# Reshaping a minibinder against an LPD16 domain-containing protein

The surface this binder covers is made of a helix, a neighboring loop and a short stretch of strand. The helix displays a methionine and a phenylalanine among acidic side chains, while the loop offers small, mostly nonpolar residues and exposed backbone. The target is an LPD16 domain-containing protein from an uncultured Oscillibacter species, and the sequence here may be a single domain of it.

Target sequence: AEQAAWKIGWNAYLAVECGAGHWDYHLYDEKFNETKSGELEVVGCSINEVRDMVLFENKLERRSMTPTDHGMLMEKAAMREQEAQAEKRESVLGQLSALKSGQKDKPSPAPEKKHREESR

The binder is a helical protein of 67 residues that meets the target with its first two helices.

Starting design: SRELEELLEFMARLVRERLASNQGELSDEEIVERFAQRARHLGKSAGLNFSEEEAKDRVRAIMRALQ

Every structure here is predicted, and every outcome comes from comparing computed interfaces rather than from measurement. Each mutant is built on and compared with the best design so far, initially the starting design. All changes are in the binder.

## Phe10 to Tyr

This change is disfavored by the calculation. Phe10, on binder helix 1, lies against the target's Asp52, Met53 and Phe56. Tyrosine keeps the Phe56 contact and forms a hydrogen bond to the backbone of Asp52, but loses Met53, and several contacts shift elsewhere. The new polar bond may be poor compensation for nonpolar packing, and Phe10 stays.

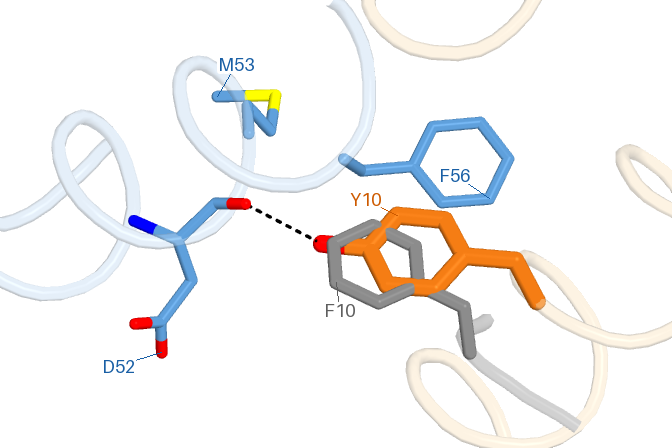
Phe10 to Tyr, with the old side chain in gray, the new one in orange and target residues Asp52, Met53 and Phe56 in blue. Dashes in these pictures mark polar contacts in a single prediction; the description keeps to bonds found in a majority of the models.

## Phe10 to Tyr, Arg38 to Lys and Leu42 to Phe

Together these are predicted to be very damaging. On binder helix 2, Arg38 hydrogen-bonds to the target's loop, and Leu42 rests on the target's Met53, Phe56 and Glu57. Lysine offers fewer hydrogen-bonding arrangements and phenylalanine needs more room, but the mutant cannot be placed reliably on the target, so the cause remains uncertain.

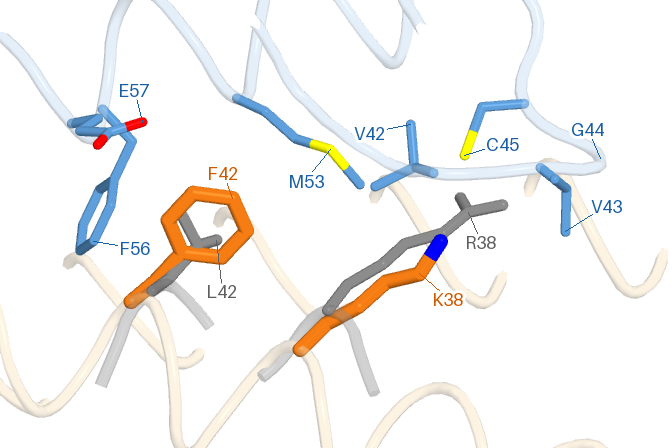
Arg38 to Lys and Leu42 to Phe, with the target's Val42 through Cys45, Met53, Phe56 and Glu57.

## Glu6 to Tyr, Phe10 to Ile and Ser45 to Asn

The calculation strongly disfavors this mutant and finds no dependable binding arrangement. The binder's Glu6 and Ser45 originally only graze the target's Phe56 and Glu57, respectively. Losing the well-packed Phe10 ring is therefore a natural suspect, though the three effects cannot be separated.

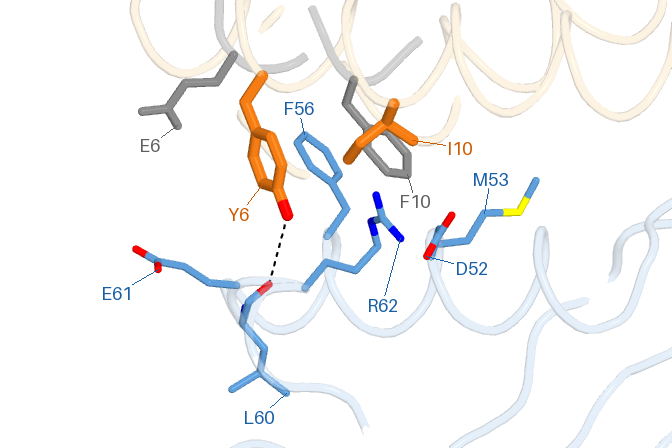
Phe10 to Ile and Glu6 to Tyr, with target residues including Asp52, Met53 and Phe56.

## Arg34 to Val

Valine is predicted to be tolerated, with no clear gain, and is not carried forward. Arg34 on binder helix 2 leans on the target's Val43, whereas the shorter valine only skims Val43 and Gly44. The binder's Arg38 also loses its hydrogen bond to the Val43 backbone. Neither contact seems decisive in this setting.

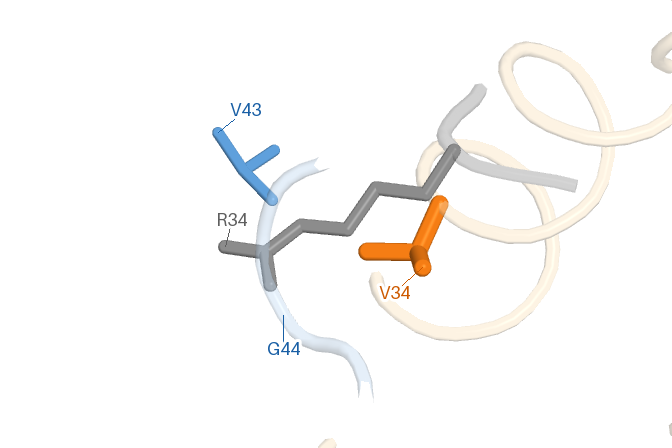
Arg34 to Val beside the target's Val43 and Gly44.

## Arg18 to Tyr

Affinity is expected to stay about the same, and Arg18 is retained. From binder helix 1, this arginine makes a salt bridge with the target's Glu49 and a hydrogen bond to the backbone of Gly44. Tyrosine gives up both. New contacts from the binder's Arg34 and Gln37 to the target's loop may make up the difference.

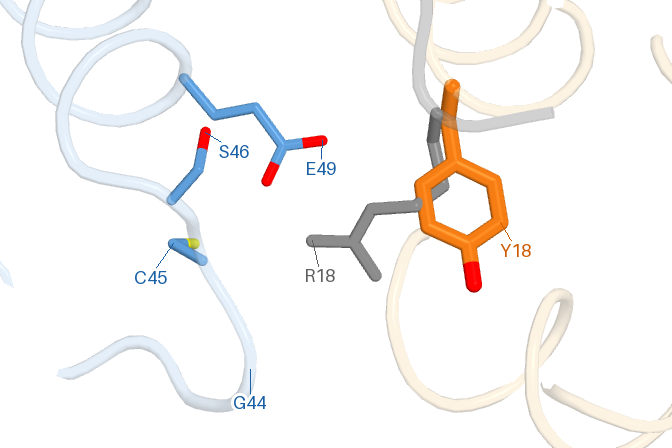
Arg18 to Tyr, with the target's Gly44, Cys45, Ser46 and Glu49.

## Phe10 to His

This single change is expected to reduce affinity sharply. Where phenylalanine sits against the target's Asp52, Met53 and Phe56, histidine yields no trustworthy complex. Its ring is aromatic but smaller and more polar, which suggests that this patch needs a hydrophobic partner.

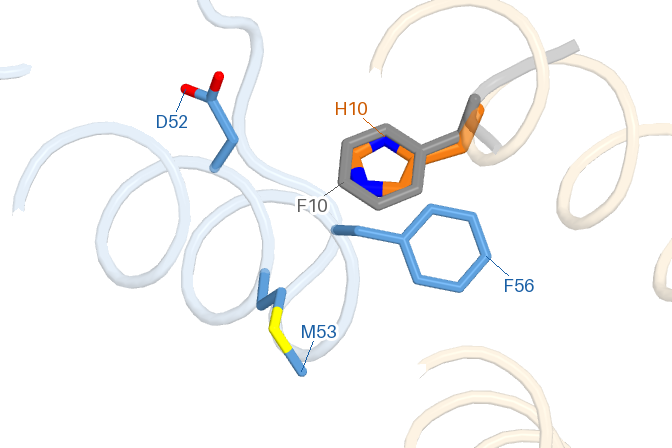
Phe10 to His, with the target's Asp52, Met53 and Phe56.

## Arg38 to Glu

Reversing this charge is predicted to be highly damaging. Arg38 hydrogen-bonds to the target's backbone at Val43 and Gly44, lies against Cys45 and Met53, and pairs with Glu49. Glutamate keeps only the Met53 contact. It probably suffers both from leaving the loop uncovered and from bringing a negative charge toward an acidic surface.

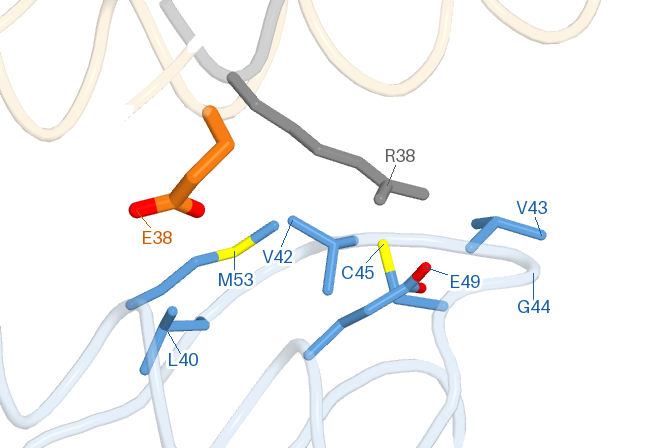
Arg38 to Glu, with target residues including Val43, Gly44, Cys45, Glu49 and Met53.

## Leu7 to Val, Phe10 to Lys and Glu17 to Asn

This combination on binder helix 1 is heavily disfavored by the calculation. Leu7 and Phe10 normally share the target's Phe56, and Glu17 pairs with the target's Arg62. The mutant's position is too uncertain to give new contacts, but shortening one hydrophobic side chain and charging another plausibly spoils the packing.

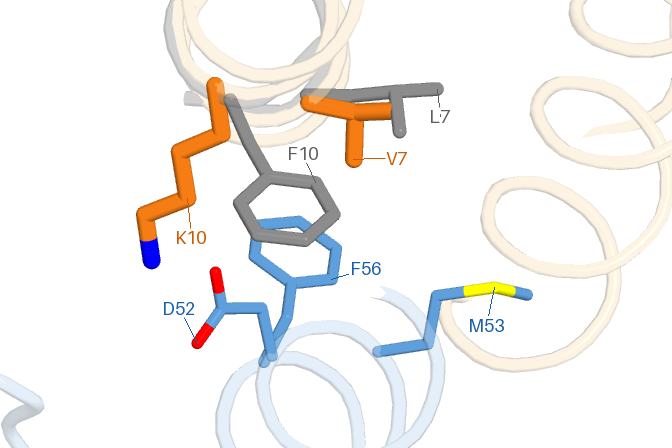
Phe10 to Lys and Leu7 to Val, overlaid on the earlier design's pose, with the target's Asp52, Met53 and Phe56.

## Phe35 to Leu

A large reduction in affinity is expected. Phe35, on binder helix 2, only brushes the target's Glu49, and leucine makes no lasting contact. The binder's Leu14 also leaves Glu49, but that happens in the tolerated Arg18 mutant too. The contacts do not explain the result; perhaps the ring helps hold the binder's helices in position.

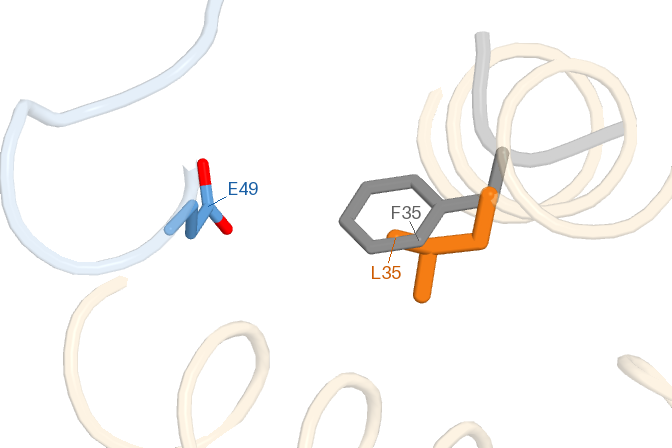
Phe35 to Leu near the target's Glu49.

## Glu6 to Phe, Leu7 to Pro and Arg13 to Tyr

These changes are predicted to be severely damaging, and no reliable complex emerges. Proline replaces a leucine that meets the target's Phe56 and, lacking a backbone amide hydrogen, may distort binder helix 1. The two new aromatic residues could also contribute.

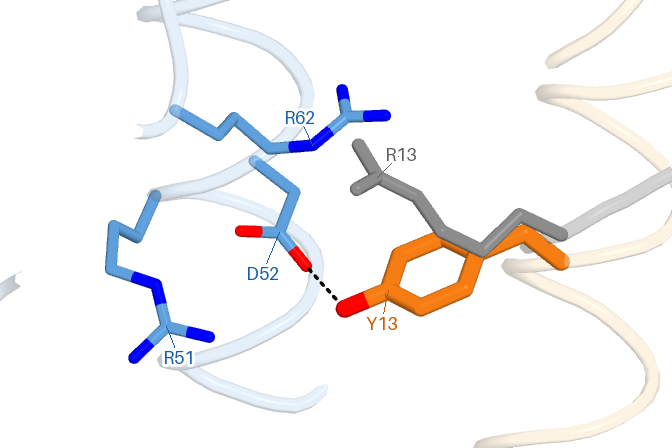
Arg13 to Tyr, with the target's Arg51, Asp52 and Arg62.

## Glu17 to Tyr

This mutant is strongly disfavored by the calculation. Glu17, on binder helix 1, forms a salt bridge with the target's Arg62 while lying near the like charge of Asp52, and with tyrosine there is no dependable complex. Tyrosine cannot make that salt bridge and its bulky ring may fit poorly here, but without new contacts to compare, the cause is unclear.

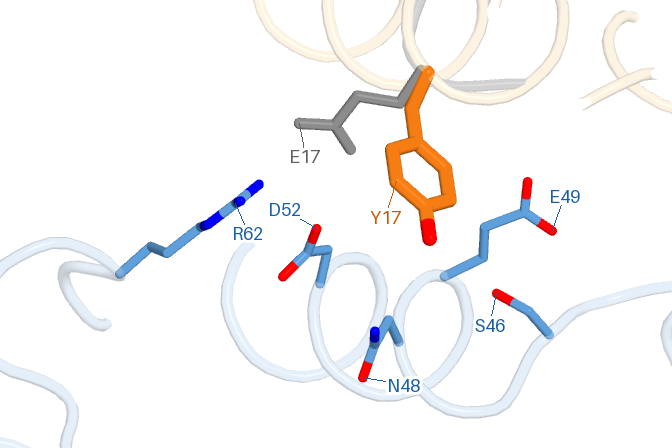
Glu17 to Tyr, overlaid on the earlier design's pose, with target residues including Glu49, Asp52 and Arg62.

## Arg13 to Tyr

Alone, this change is predicted to be tolerated, about level with the best design so far, and it is not kept. Arg13, on binder helix 1, sits near the like charge of the target's Arg62. Tyrosine instead packs against Arg62 and Asp52 and hydrogen-bonds to the latter. Meanwhile, the binder's Glu17 loses its salt bridge and Leu14 leaves the target's Glu49, so gains and losses may cancel.

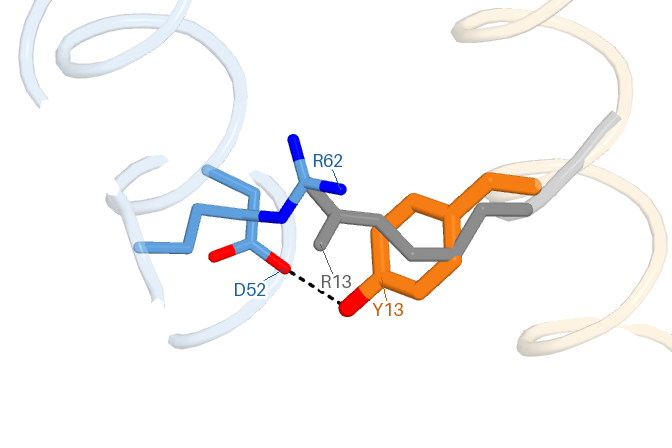
Arg13 to Tyr beside the target's Asp52 and Arg62.

## Met11 to His, Arg38 to Pro and Ser45 to Ala

This mutant is predicted to be advantageous and replaces the starting design as the best design so far. Pro38 gives up arginine's polar bonds and nestles against the target's Val42, Cys45 and Met53. Neither His11 nor Ala45 holds a steady contact. The binder's Leu14, Arg34 and Phe35 gain packing against the target's Met53, Gly44 and Glu49, respectively. A compact residue at position 38 may let the surfaces settle closer, but no one change can take the credit.

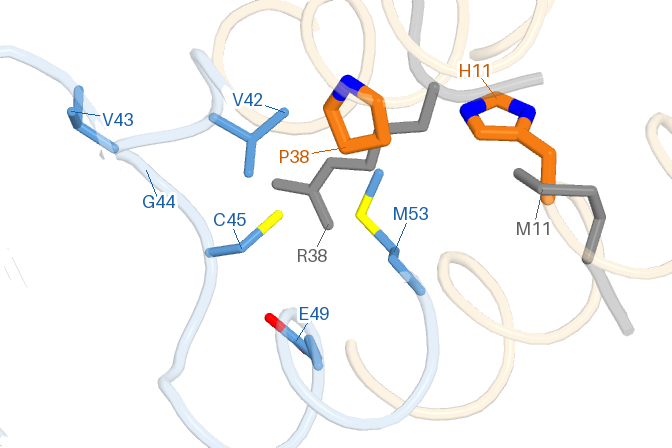
Arg38 to Pro and Met11 to His, with the target's Val42 through Cys45, Glu49 and Met53.

## Arg34 to Val, alongside Pro38

Valine is now expected to enhance affinity and is carried forward. Arg34 packs only against the target's Gly44, whereas Val34 covers both Gly44 and Cys45, and the binder's Gln37 gains packing against the target's Val43. The same change is neutral in the starting design, so its value depends on context, perhaps on how closely helix 2 approaches the loop.

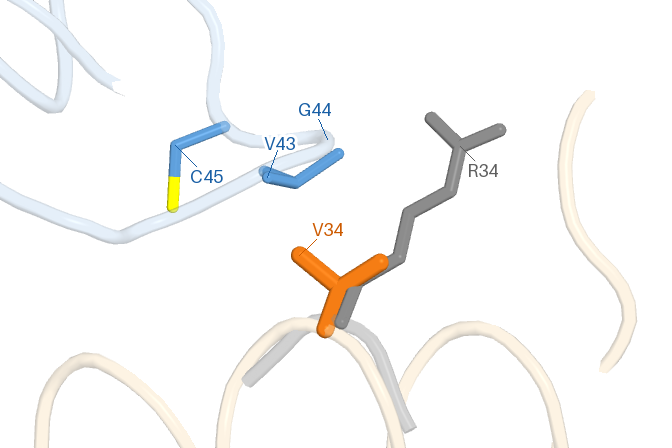
Arg34 to Val, with the target's Val43, Gly44 and Cys45.

## Val34 to Leu, Pro38 to Glu and Leu42 to Val

The calculation disfavors this set by a wide margin. Leu34 preserves valine's contacts, but Glu38 loses the target's Val42 and Cys45, and the shorter side chain at binder position 42 no longer reaches the target's Glu57. Glutamate is a likely contributor, given its earlier effect alone.

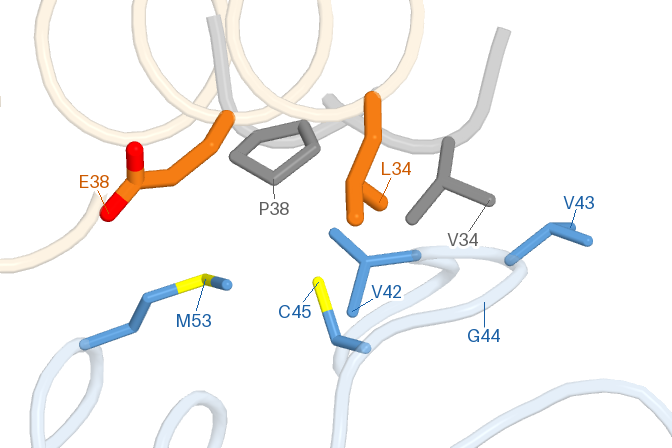
Val34 to Leu and Pro38 to Glu, with the target's Val42 through Cys45 and Met53.

## Val59 to Ile

This change is expected to reduce affinity and is dropped. Position 59 is on binder helix 3, where neither side chain steadily touches the target. Even so, the binder's Val34 loses the target's Cys45, and Gln37 loses its contact with the target's Val42 and its hydrogen bond to Val43. Extra bulk within the binder may shift helix 2.

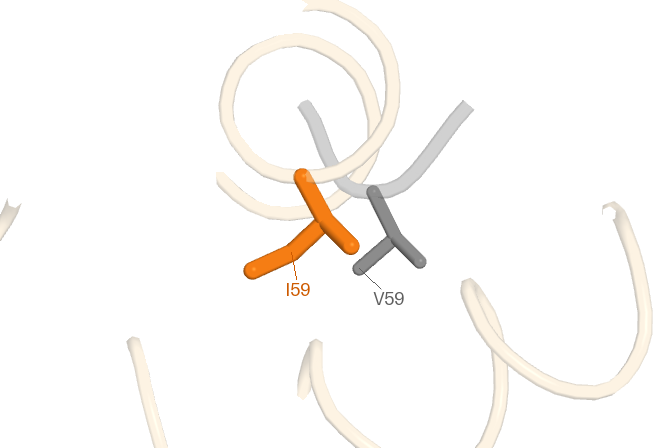
Val59 to Ile, with no target residue near enough to be drawn.

## Ala39 to Phe

Phenylalanine is predicted to be tolerated without benefit, so Ala39 remains. Neither residue at this helix 2 position engages the target. The binder's Glu6 gains contact with the target's Phe56, while Glu17 loses its salt bridge and Arg18 its backbone hydrogen bond, apparently with little net effect.

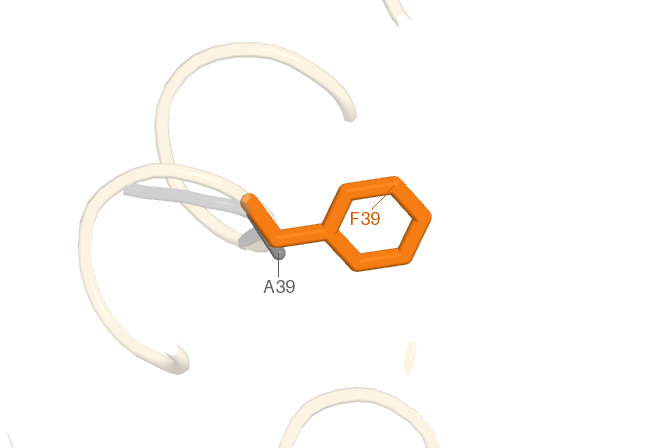
Ala39 to Phe, with no target residue close enough to show.

## The best design and what this target wants

The best design overall carries Met11 to His, Arg34 to Val, Arg38 to Pro and Ser45 to Ala. The calculation strongly favors it over the start and models its interface with confidence.

Final design: SRELEELLEFHARLVRERLASNQGELSDEEIVEVFAQPARHLGKAAGLNFSEEEAKDRVRAIMRALQ

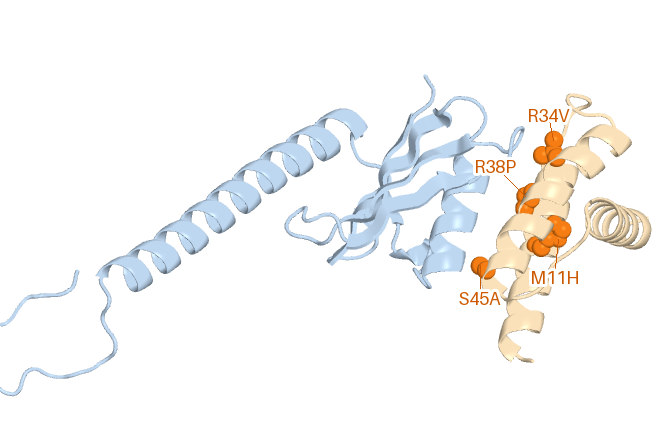
The whole final complex, with the target in pale blue, the binder in pale orange and the side chains that differ from the start as orange spheres.

The predictions favor hydrophobic cover for the target's Met53 and Phe56, supplied by the binder's Leu7, Phe10, Leu14 and Leu42. At position 10, phenylalanine is preferred to both of the more polar rings tried. Against the target's loop, they favor the compact, nonpolar combination of Val34 and Pro38, with the binder's Gln37 bonding to the loop backbone. Polar contacts complete the interface: the binder's Glu17, Arg18 and His41 meet the target's Arg62, Glu49 and Glu57, respectively, though Arg18 appears replaceable.

Within the binder, the predictions argue against polar residues at position 10, a negative charge at 38 and tyrosine at 17. They also favor keeping Phe35 and Val59, where even conservative changes are costly despite little or no direct contact with the target.